# Mutating a minibinder against a Saccharothrix CBM2 protein

The target is a CBM2 domain-containing protein from Saccharothrix, of which the sequence shown may be one domain.

Target sequence: MITLTTTAAAAPAIGSSPVPAQVECRVEHTVTDFGFGFNALLKVTNTGPDPVTGWRVEFDLSPNAVIKTTFGGRFTSSSGHIQVNAPDWLPTLAPGRYANIGFNGSKPTGTGVTASNVTLDDVPCTT

Starting minibinder: DRQDKFEALYSKIKSLLEKTGGNKKDYADVLNFLKEEIKKEKDGFFSKEMIKFLESFIEDYFKQ

Predicted structure:
Amino acid sequence: MITLTTTAAAAPAIGSSPVPAQVECRVEHTVTDFGFGFNALLKVTNTGPDPVTGWRVEFDLSPNAVIKTTFGGRFTSSSGHIQVNAPDWLPTLAPGRYANIGFNGSKPTGTGVTASNVTLDDVPCTT
Amino acid sequence: DRQDKFEALYSKIKSLLEKTGGNKKDYADVLNFLKEEIKKEKDGFFSKEMIKFLESFIEDYFKQ
């Protein structure tokens, strides 16, 4: 009987936890490659049932690409593993709502540019 | 809302850039398009960050 748990009212707590927020997300990538540089827009949608407050988007930028201009969040790095924190003007992604995360920069000519392993609050996003 | 209009504007800019093929004679026309789209909205509707990001996209595209 896996459904024996019930929500408790004011009874003594048994160290129980609230039901964890369910984070689900989808990412849409738009990349324009200029050879020497690139422009990208990631649209990260909260597809889960709960609001995500103070959200954090992370991804792996392809090697040797360096971000120059950013939009849509507070970027904490410009190469390698990228972390983008929620900006003051978009602290929460309600269910169905999304963040537009834009960046451009430079890369060696002849190399591709990718933003892979996109997560929202450590949850891998689908494509 | 602001993000929906930004996404729409971004898509229009990308499509327009691709149509130019990076021909430098079209640079001013693309910048004017962005300027006119921004004017359609109340001052401050598009943030300085949004505008700078779109301007950088246009500028870098024509440098190729």

Structures and effects on binding are all computed, not measured: each verdict reflects how a structure prediction model judges the interface.

## Round 1: Q64→S

Q64→S leaves the ranking essentially unchanged. The glutamine, at the binder's C-terminus, lies against target F34 and F36, while the shorter serine reaches only F34. The contact with F36 therefore seems dispensable. The starting design remains the template, the best design so far and the one each new mutation is made on.

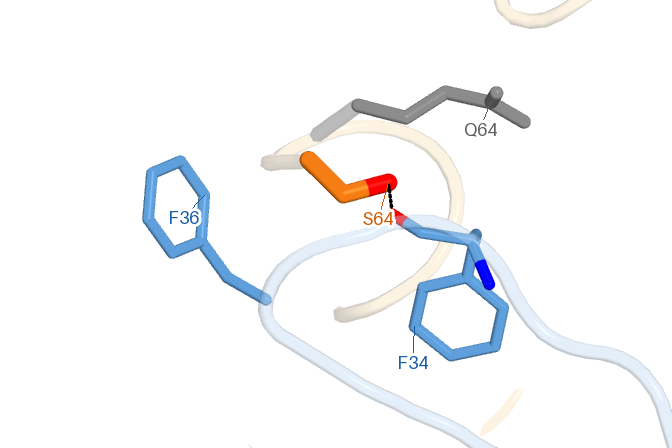
Q64→S beside target F34 and F36, with the old side chain in gray, the new one in orange and target residues in blue. Throughout, dashed lines are the polar contacts of just the one model drawn; the text follows the consensus of the predictions, so the two can differ.

## Round 2: F57→T

With F57→T, the design ranks far worse. On binder helix 3, the phenylalanine covers target T32, F34 and N39. Threonine keeps only N39, to which it adds a hydrogen bond. Binder D60 also loses its salt bridge to target K68, and binder Y61 leaves target T32. A small polar group apparently cannot replace the surface that the ring buries.

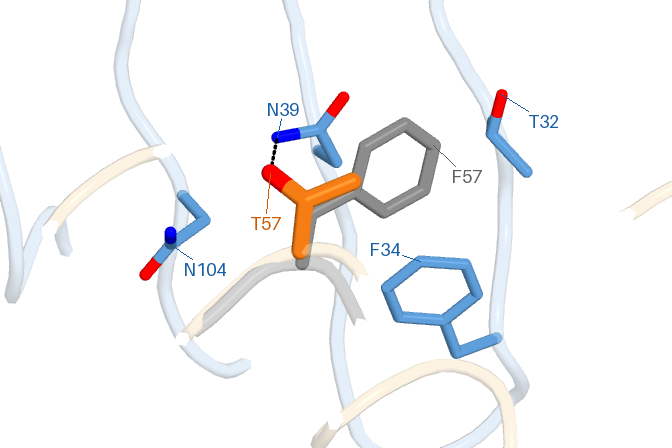
F57→T with target T32, F34, N39 and N104.

## Round 3: E49→P

E49→P ranks level with the template. This helix 3 glutamate only grazes target F71 and W89, and proline grazes F71 alone. Proline often disrupts a helix, but it may be tolerated here because the position is near the helix's start. The glutamate stays.

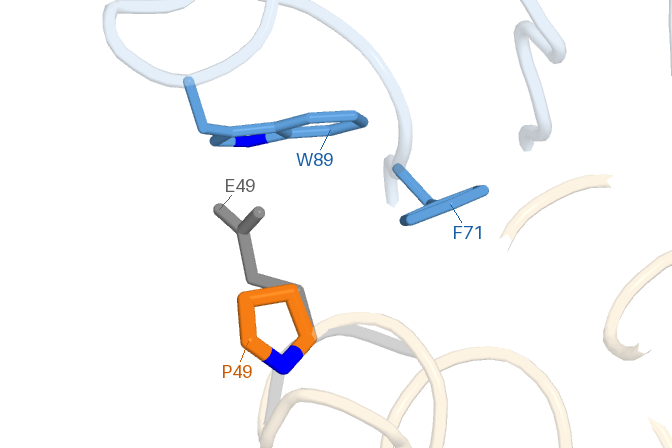
E49→P near target F71 and W89.

## Round 4: Y10→N

The ranking is far worse after Y10→N. From binder helix 1, the tyrosine rests on target T30, N39 and L41 and hydrogen-bonds to N39. With asparagine, the binder can no longer be placed reliably, so there are no new contacts to interpret. Asparagine can form hydrogen bonds, but probably lacks the reach and nonpolar area needed here.

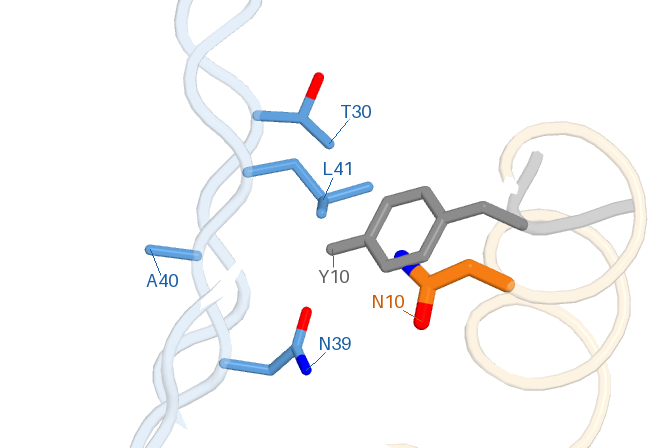
Y10→N with target T30, N39, A40 and L41.

## Round 5: Y61→F

Y61→F makes no appreciable difference to the ranking. Either ring, near the end of binder helix 3, sits against target T32 and F34. The mutation removes only the hydroxyl, which suggests that this group adds little to predicted binding. The template keeps its tyrosine.

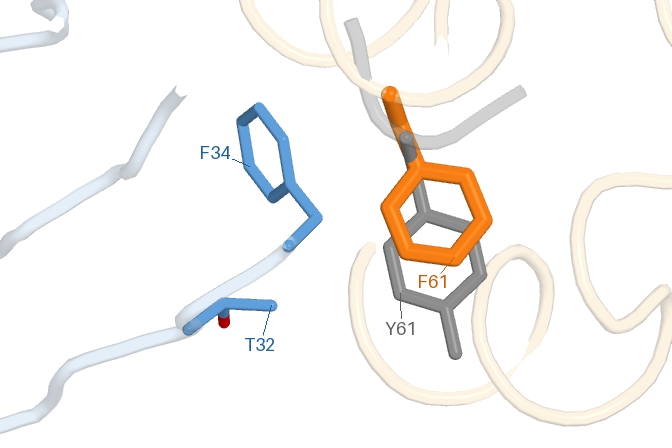
Y61→F beside target T32 and F34.

## Round 6: G44→S

G44→S ranks better and becomes the new template. Neither residue, in the binder loop before helix 3, makes lasting contact with the target.

The differences appear elsewhere. Binder D4 gains a salt bridge to target R97, and binder K52 settles against target T69. Binder Q3 trades its hydrogen bonds to the backbone of target Y98 and N100 for one from its own backbone to Y98, while the bridge from binder D60 to target K68 disappears. Serine is less flexible than glycine and may steady the loop, but the contacts do not establish a cause.

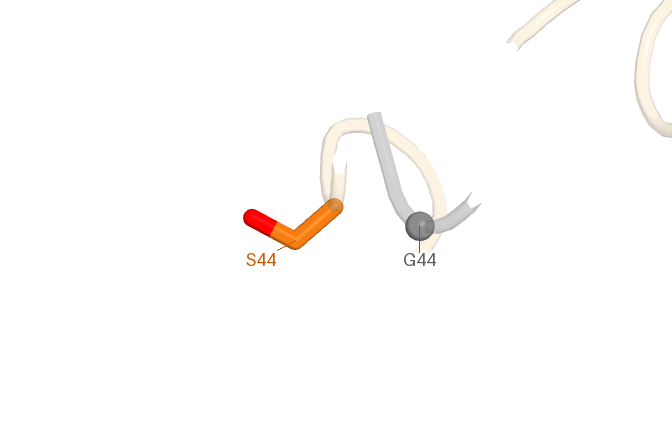
G44→S, with no target residue close enough to be drawn.

## Round 7: E7→D

The ranking holds steady with E7→D. The helix 1 glutamate lies along target K43, forms a salt bridge with it and hydrogen-bonds to target Y98. Aspartate, one methylene shorter, retains just the salt bridge. A negative charge facing K43 may be enough, although no uncharged residue is tried to test this. E7 is retained.

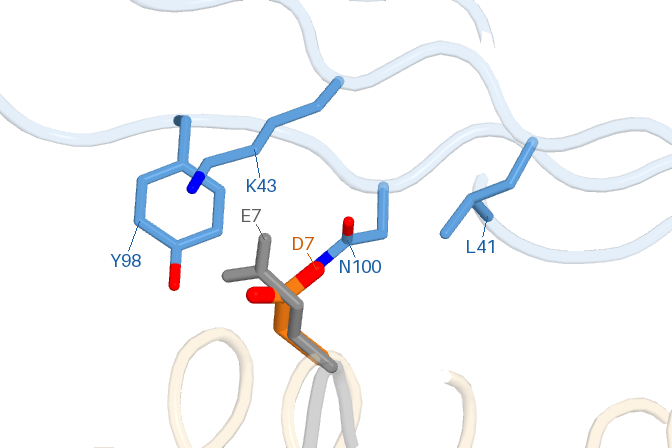
E7→D among target L41, K43, Y98 and N100.

## Round 8: M50→Q

M50→Q ranks worse than the template. Both side chains reach from binder helix 3 to target F71, so the contact survives but its chemistry changes. Methionine's nonpolar thioether suits an aromatic face, whereas an amide is probably costlier to shield from water. Farther away, the hydrogen bonds of binder Q3 rearrange, and binder D4 loses its bridge to target R97.

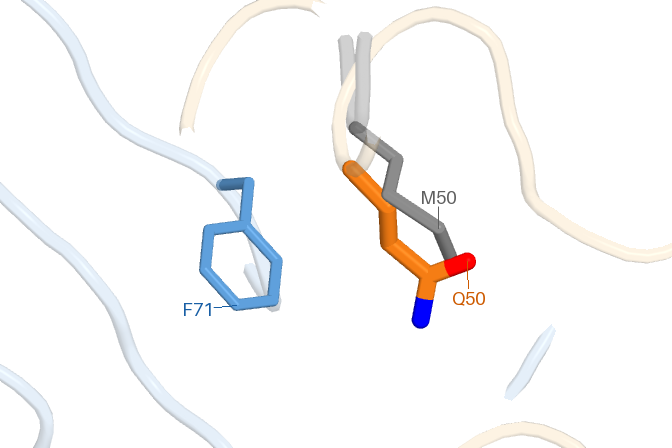
M50→Q next to target F71.

## Round 9: F53→A

F53→A yields a design that ranks far worse. The phenylalanine, in the middle of binder helix 3, nestles among target N39, F71, G102 and F103. The alanine variant has no dependable predicted binding position. Glycine has no side chain, so G102 plausibly leaves a hollow on the target's sheet that a ring can fill and a methyl group cannot.

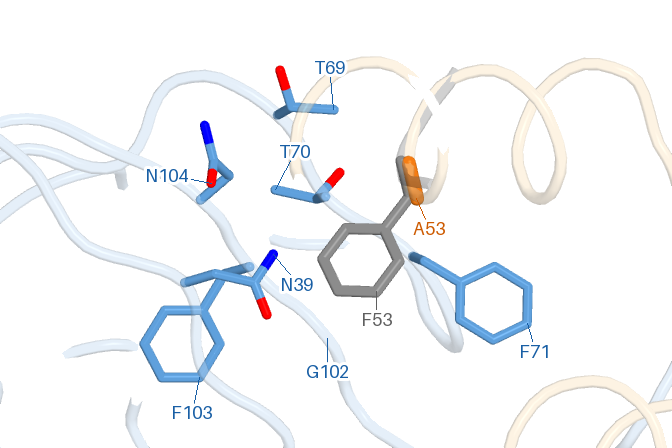
F53→A laid onto the earlier design's pose, with target N39, T69, T70, F71, G102, F103 and N104.

## Round 10: Y61→F

Tried on the template that now carries S44, Y61→F again ranks about the same. Here the tyrosine contacts target T32, while phenylalanine contacts both T32 and F34. The added contact brings no clear benefit, and the hydroxyl looks optional in both backgrounds. Y61 stays.

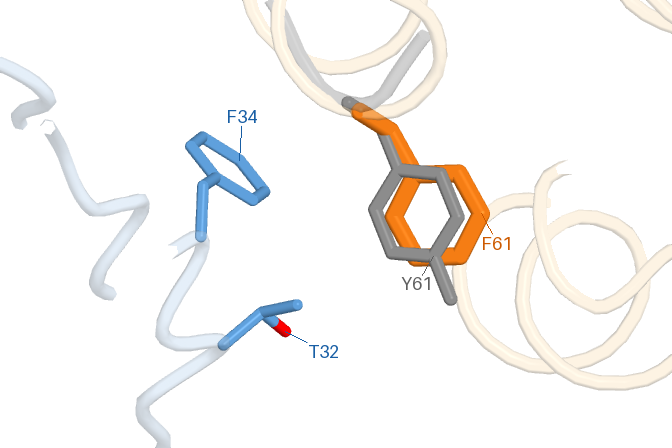
Y61→F with target T32 and F34.

## Round 11: Q3→L

Q3→L ranks neither better nor worse. Near the start of binder helix 1, the glutamine leans on target Y98, and its backbone hydrogen-bonds to Y98 and N100. Leucine gives up those bonds but lies against both W89 and Y98 of the target.

Binder E49 gains contact with target F71 and a hydrogen bond to the backbone of G72, while binder D4 and K52 lose their links to target R97 and T69. The gains and losses may roughly cancel, and the template is unchanged.

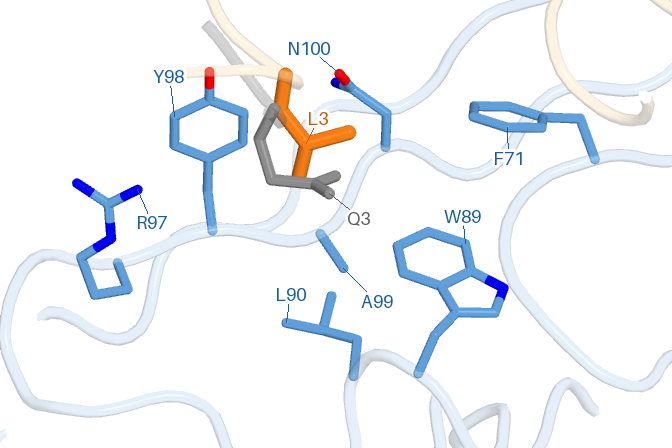
Q3→L amid target F71, W89, L90, R97, Y98, A99 and N100.

## Round 12: Y10→L

Y10→L ranks far worse. The tyrosine hydrogen-bonds to target N39 and covers N39 and L41, whereas leucine merely brushes L41. Binder Q3 and D4 also lose backbone hydrogen bonds around target Y98, although binder Q3 and E7 pick up contacts with target W89 and N100, respectively.

Together with round 4, this suggests that neither polarity nor hydrophobicity suffices in a shorter side chain. Tyrosine offers both, with more reach, but these variants do not separate the value of its ring from that of its hydroxyl.

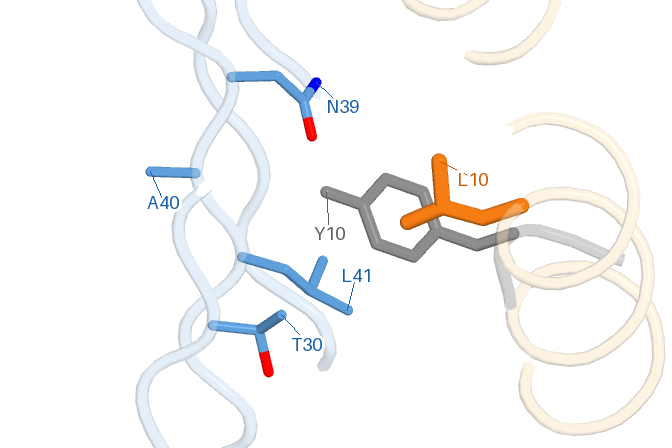
Y10→L with target T30, N39, A40 and L41.

## Round 13: F6→H

Little changes in the ranking with F6→H. The helix 1 phenylalanine meets target L41, F71 and N100, while histidine keeps F71 and turns to W89. Binder Q3 gains contact with target L90 but loses its backbone hydrogen bonds, and binder K52 leaves target T69. Histidine's flat ring can also lie against aromatic neighbours, which may explain the tolerance. F6 remains in the template.

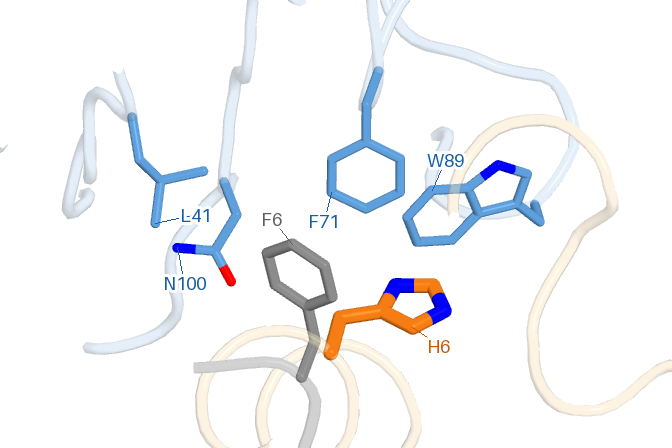
F6→H among target L41, F71, W89 and N100.

## Round 14: Q3→K

The design ranks far worse with Q3→K. Lysine still lies on target Y98, but the backbone hydrogen bonds are gone and its positive charge comes close to target R97. Binder D4 loses its bridge to R97, and binder K52 its contact with target T69. Binder E7 exchanges its hydrogen bond to target Y98 for one to N100.

Leucine loses the same backbone bonds and the same D4 and K52 contacts without a drop in rank. That makes repulsion from R97 the likelier explanation.

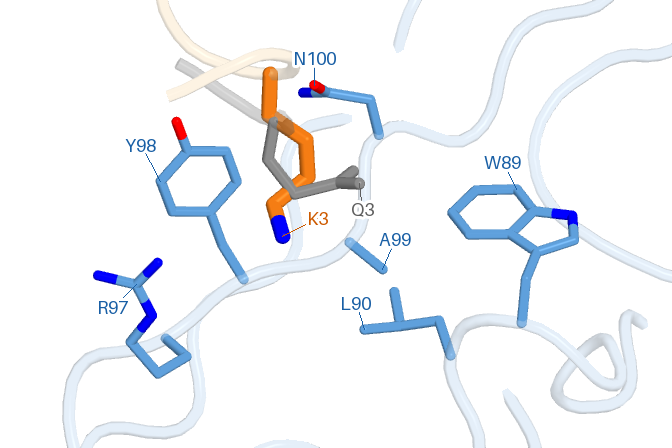
Q3→K with target W89, L90, R97, Y98, A99 and N100.

## Round 15: F57→S

F57→S also ranks far worse. Serine hydrogen-bonds to target N39 and N104, but gives up the ring's cover of T32 and N39. Among other shifts, binder F53 loses contact with target N39, and binder E49 gains contacts at target F71 and G72. As with threonine in round 2, new hydrogen bonds do not appear to repay the loss of a large nonpolar side chain.

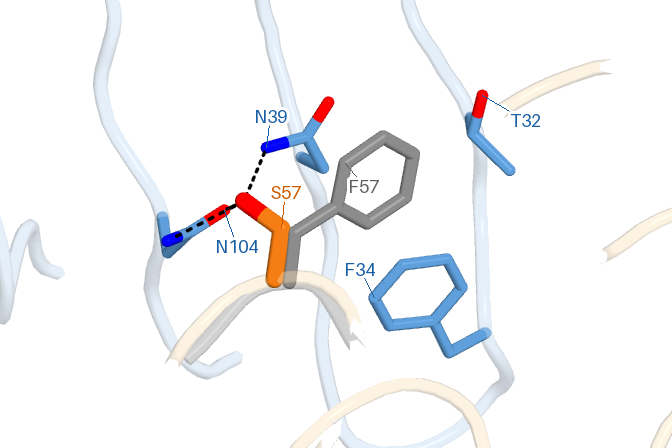
F57→S beside target T32, F34, N39 and N104.

## Round 16: F53→N

After F53→N, the ranking is far worse. The phenylalanine fills the space among target N39, F71, G102 and F103, and with asparagine the predicted complex becomes too uncertain to read. Neither a small nonpolar residue nor a medium polar one substitutes for the ring, so the site probably needs both bulk and nonpolar character.

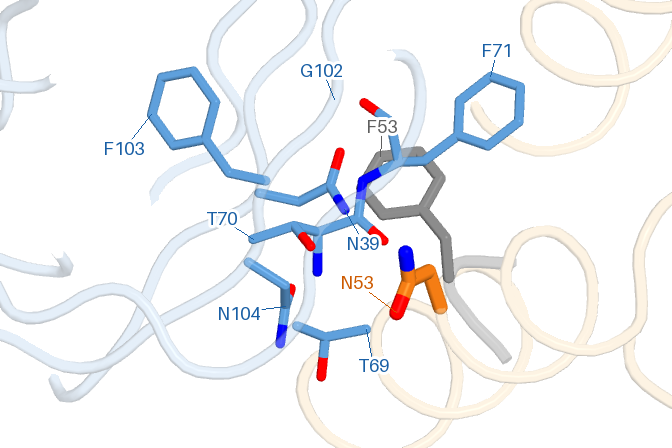
F53→N superposed on the earlier design's pose, with target N39, T69, T70, F71, G102, F103 and N104.

## Round 17: D60→M

D60→M ranks on a par with the template. Late in binder helix 3, the aspartate touches target F34 and hydrogen-bonds to N104. Methionine gives up that bond and spreads over F34, F36 and N104. This edge of the interface seems to accept either chemistry, and D60 is kept.

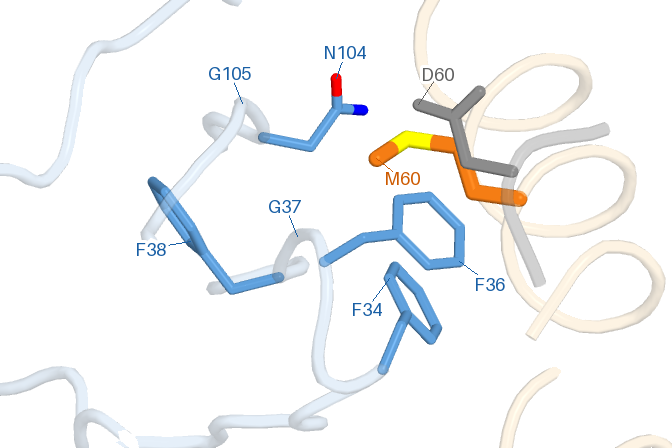
D60→M near target F34, F36, G37, F38, N104 and G105.

## Round 18: F45→E

F45→E ranks better, and the template now carries it alongside S44. At the start of binder helix 3, the phenylalanine has no consistent contact with the target, and glutamate only skims target W89.

The main gains belong to its neighbours: binder F46 now rests on target F71 and W89, and binder E49 on F71. Binder Q3 loses its backbone hydrogen bond to target Y98. A negative charge suits the N-terminal end of a helix, and it may help seat this end against the target's aromatic patch, though that mechanism is an inference.

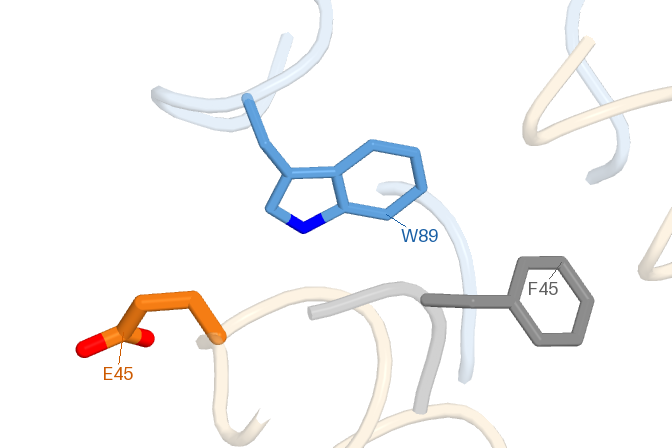
F45→E near target W89, with the old binder laid onto the new pose.

## Round 19: Q3→Y

Q3→Y ranks worse. In this template, the glutamine contacts target L90 and Y98 and hydrogen-bonds to N100 through both backbone and side chain. Tyrosine adds contact with target W89 but loses the bonds to N100, while binder D60 gains one to target N104. Since leucine is tolerated without such bonds on the earlier template, the ring's bulk may contribute to the drop. Q3 stays.

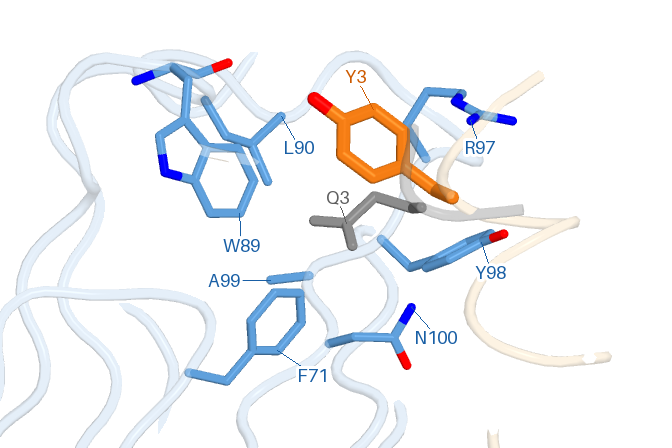
Q3→Y among target F71, W89, L90, R97, Y98, A99 and N100.

## What the predictions favor

The best design carries G44→S/F45→E. It ranks far better than the start, and its interface is predicted with confidence.

Final minibinder: DRQDKFEALYSKIKSLLEKTGGNKKDYADVLNFLKEEIKKEKDSEFSKEMIKFLESFIEDYFKQ

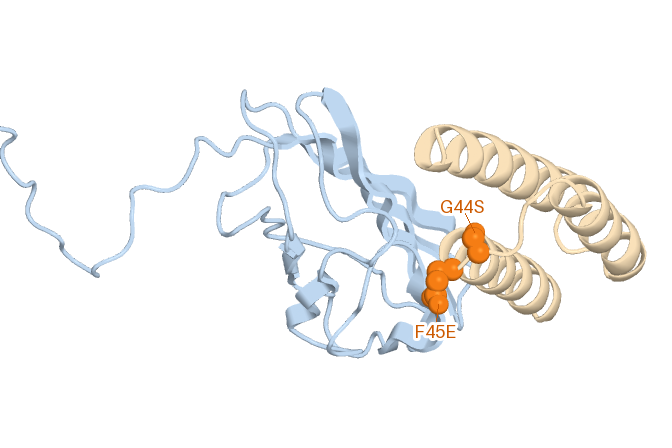
The whole final complex, with the target in pale blue, the binder in pale orange and the side chains that differ from the start as orange spheres.

Above all, the predictions favor large aromatic side chains on the target's sheet around N39. Binder Y10 covers target N39 and L41 and hydrogen-bonds to N39. Binder F53 fills the site at target F71 and G102–N104, and binder F57 spans target T32, F34 and N39. Every smaller replacement tried at these positions ranks far worse, even when it forms new hydrogen bonds.

Around target F71 and W89, the favored design presents the nonpolar binder residues F6, F46 and M50, with E49 alongside. Histidine is tolerated at position 6, but an amide at 50 is not favored. Acidic binder residues D4 and E7 complement target R97 and K43, and aspartate also serves at 7. Binder position 3 accepts glutamine or leucine, while positions 60, 61 and 64 tolerate the substitutions tried.

Away from the main contacts, the predictions favor serine at binder position 44 and glutamate at 45, probably through their effects on neighbouring residues. They argue against a bulky ring at position 3, a positive charge near target R97, and above all any shrinking of binder Y10, F53 or F57.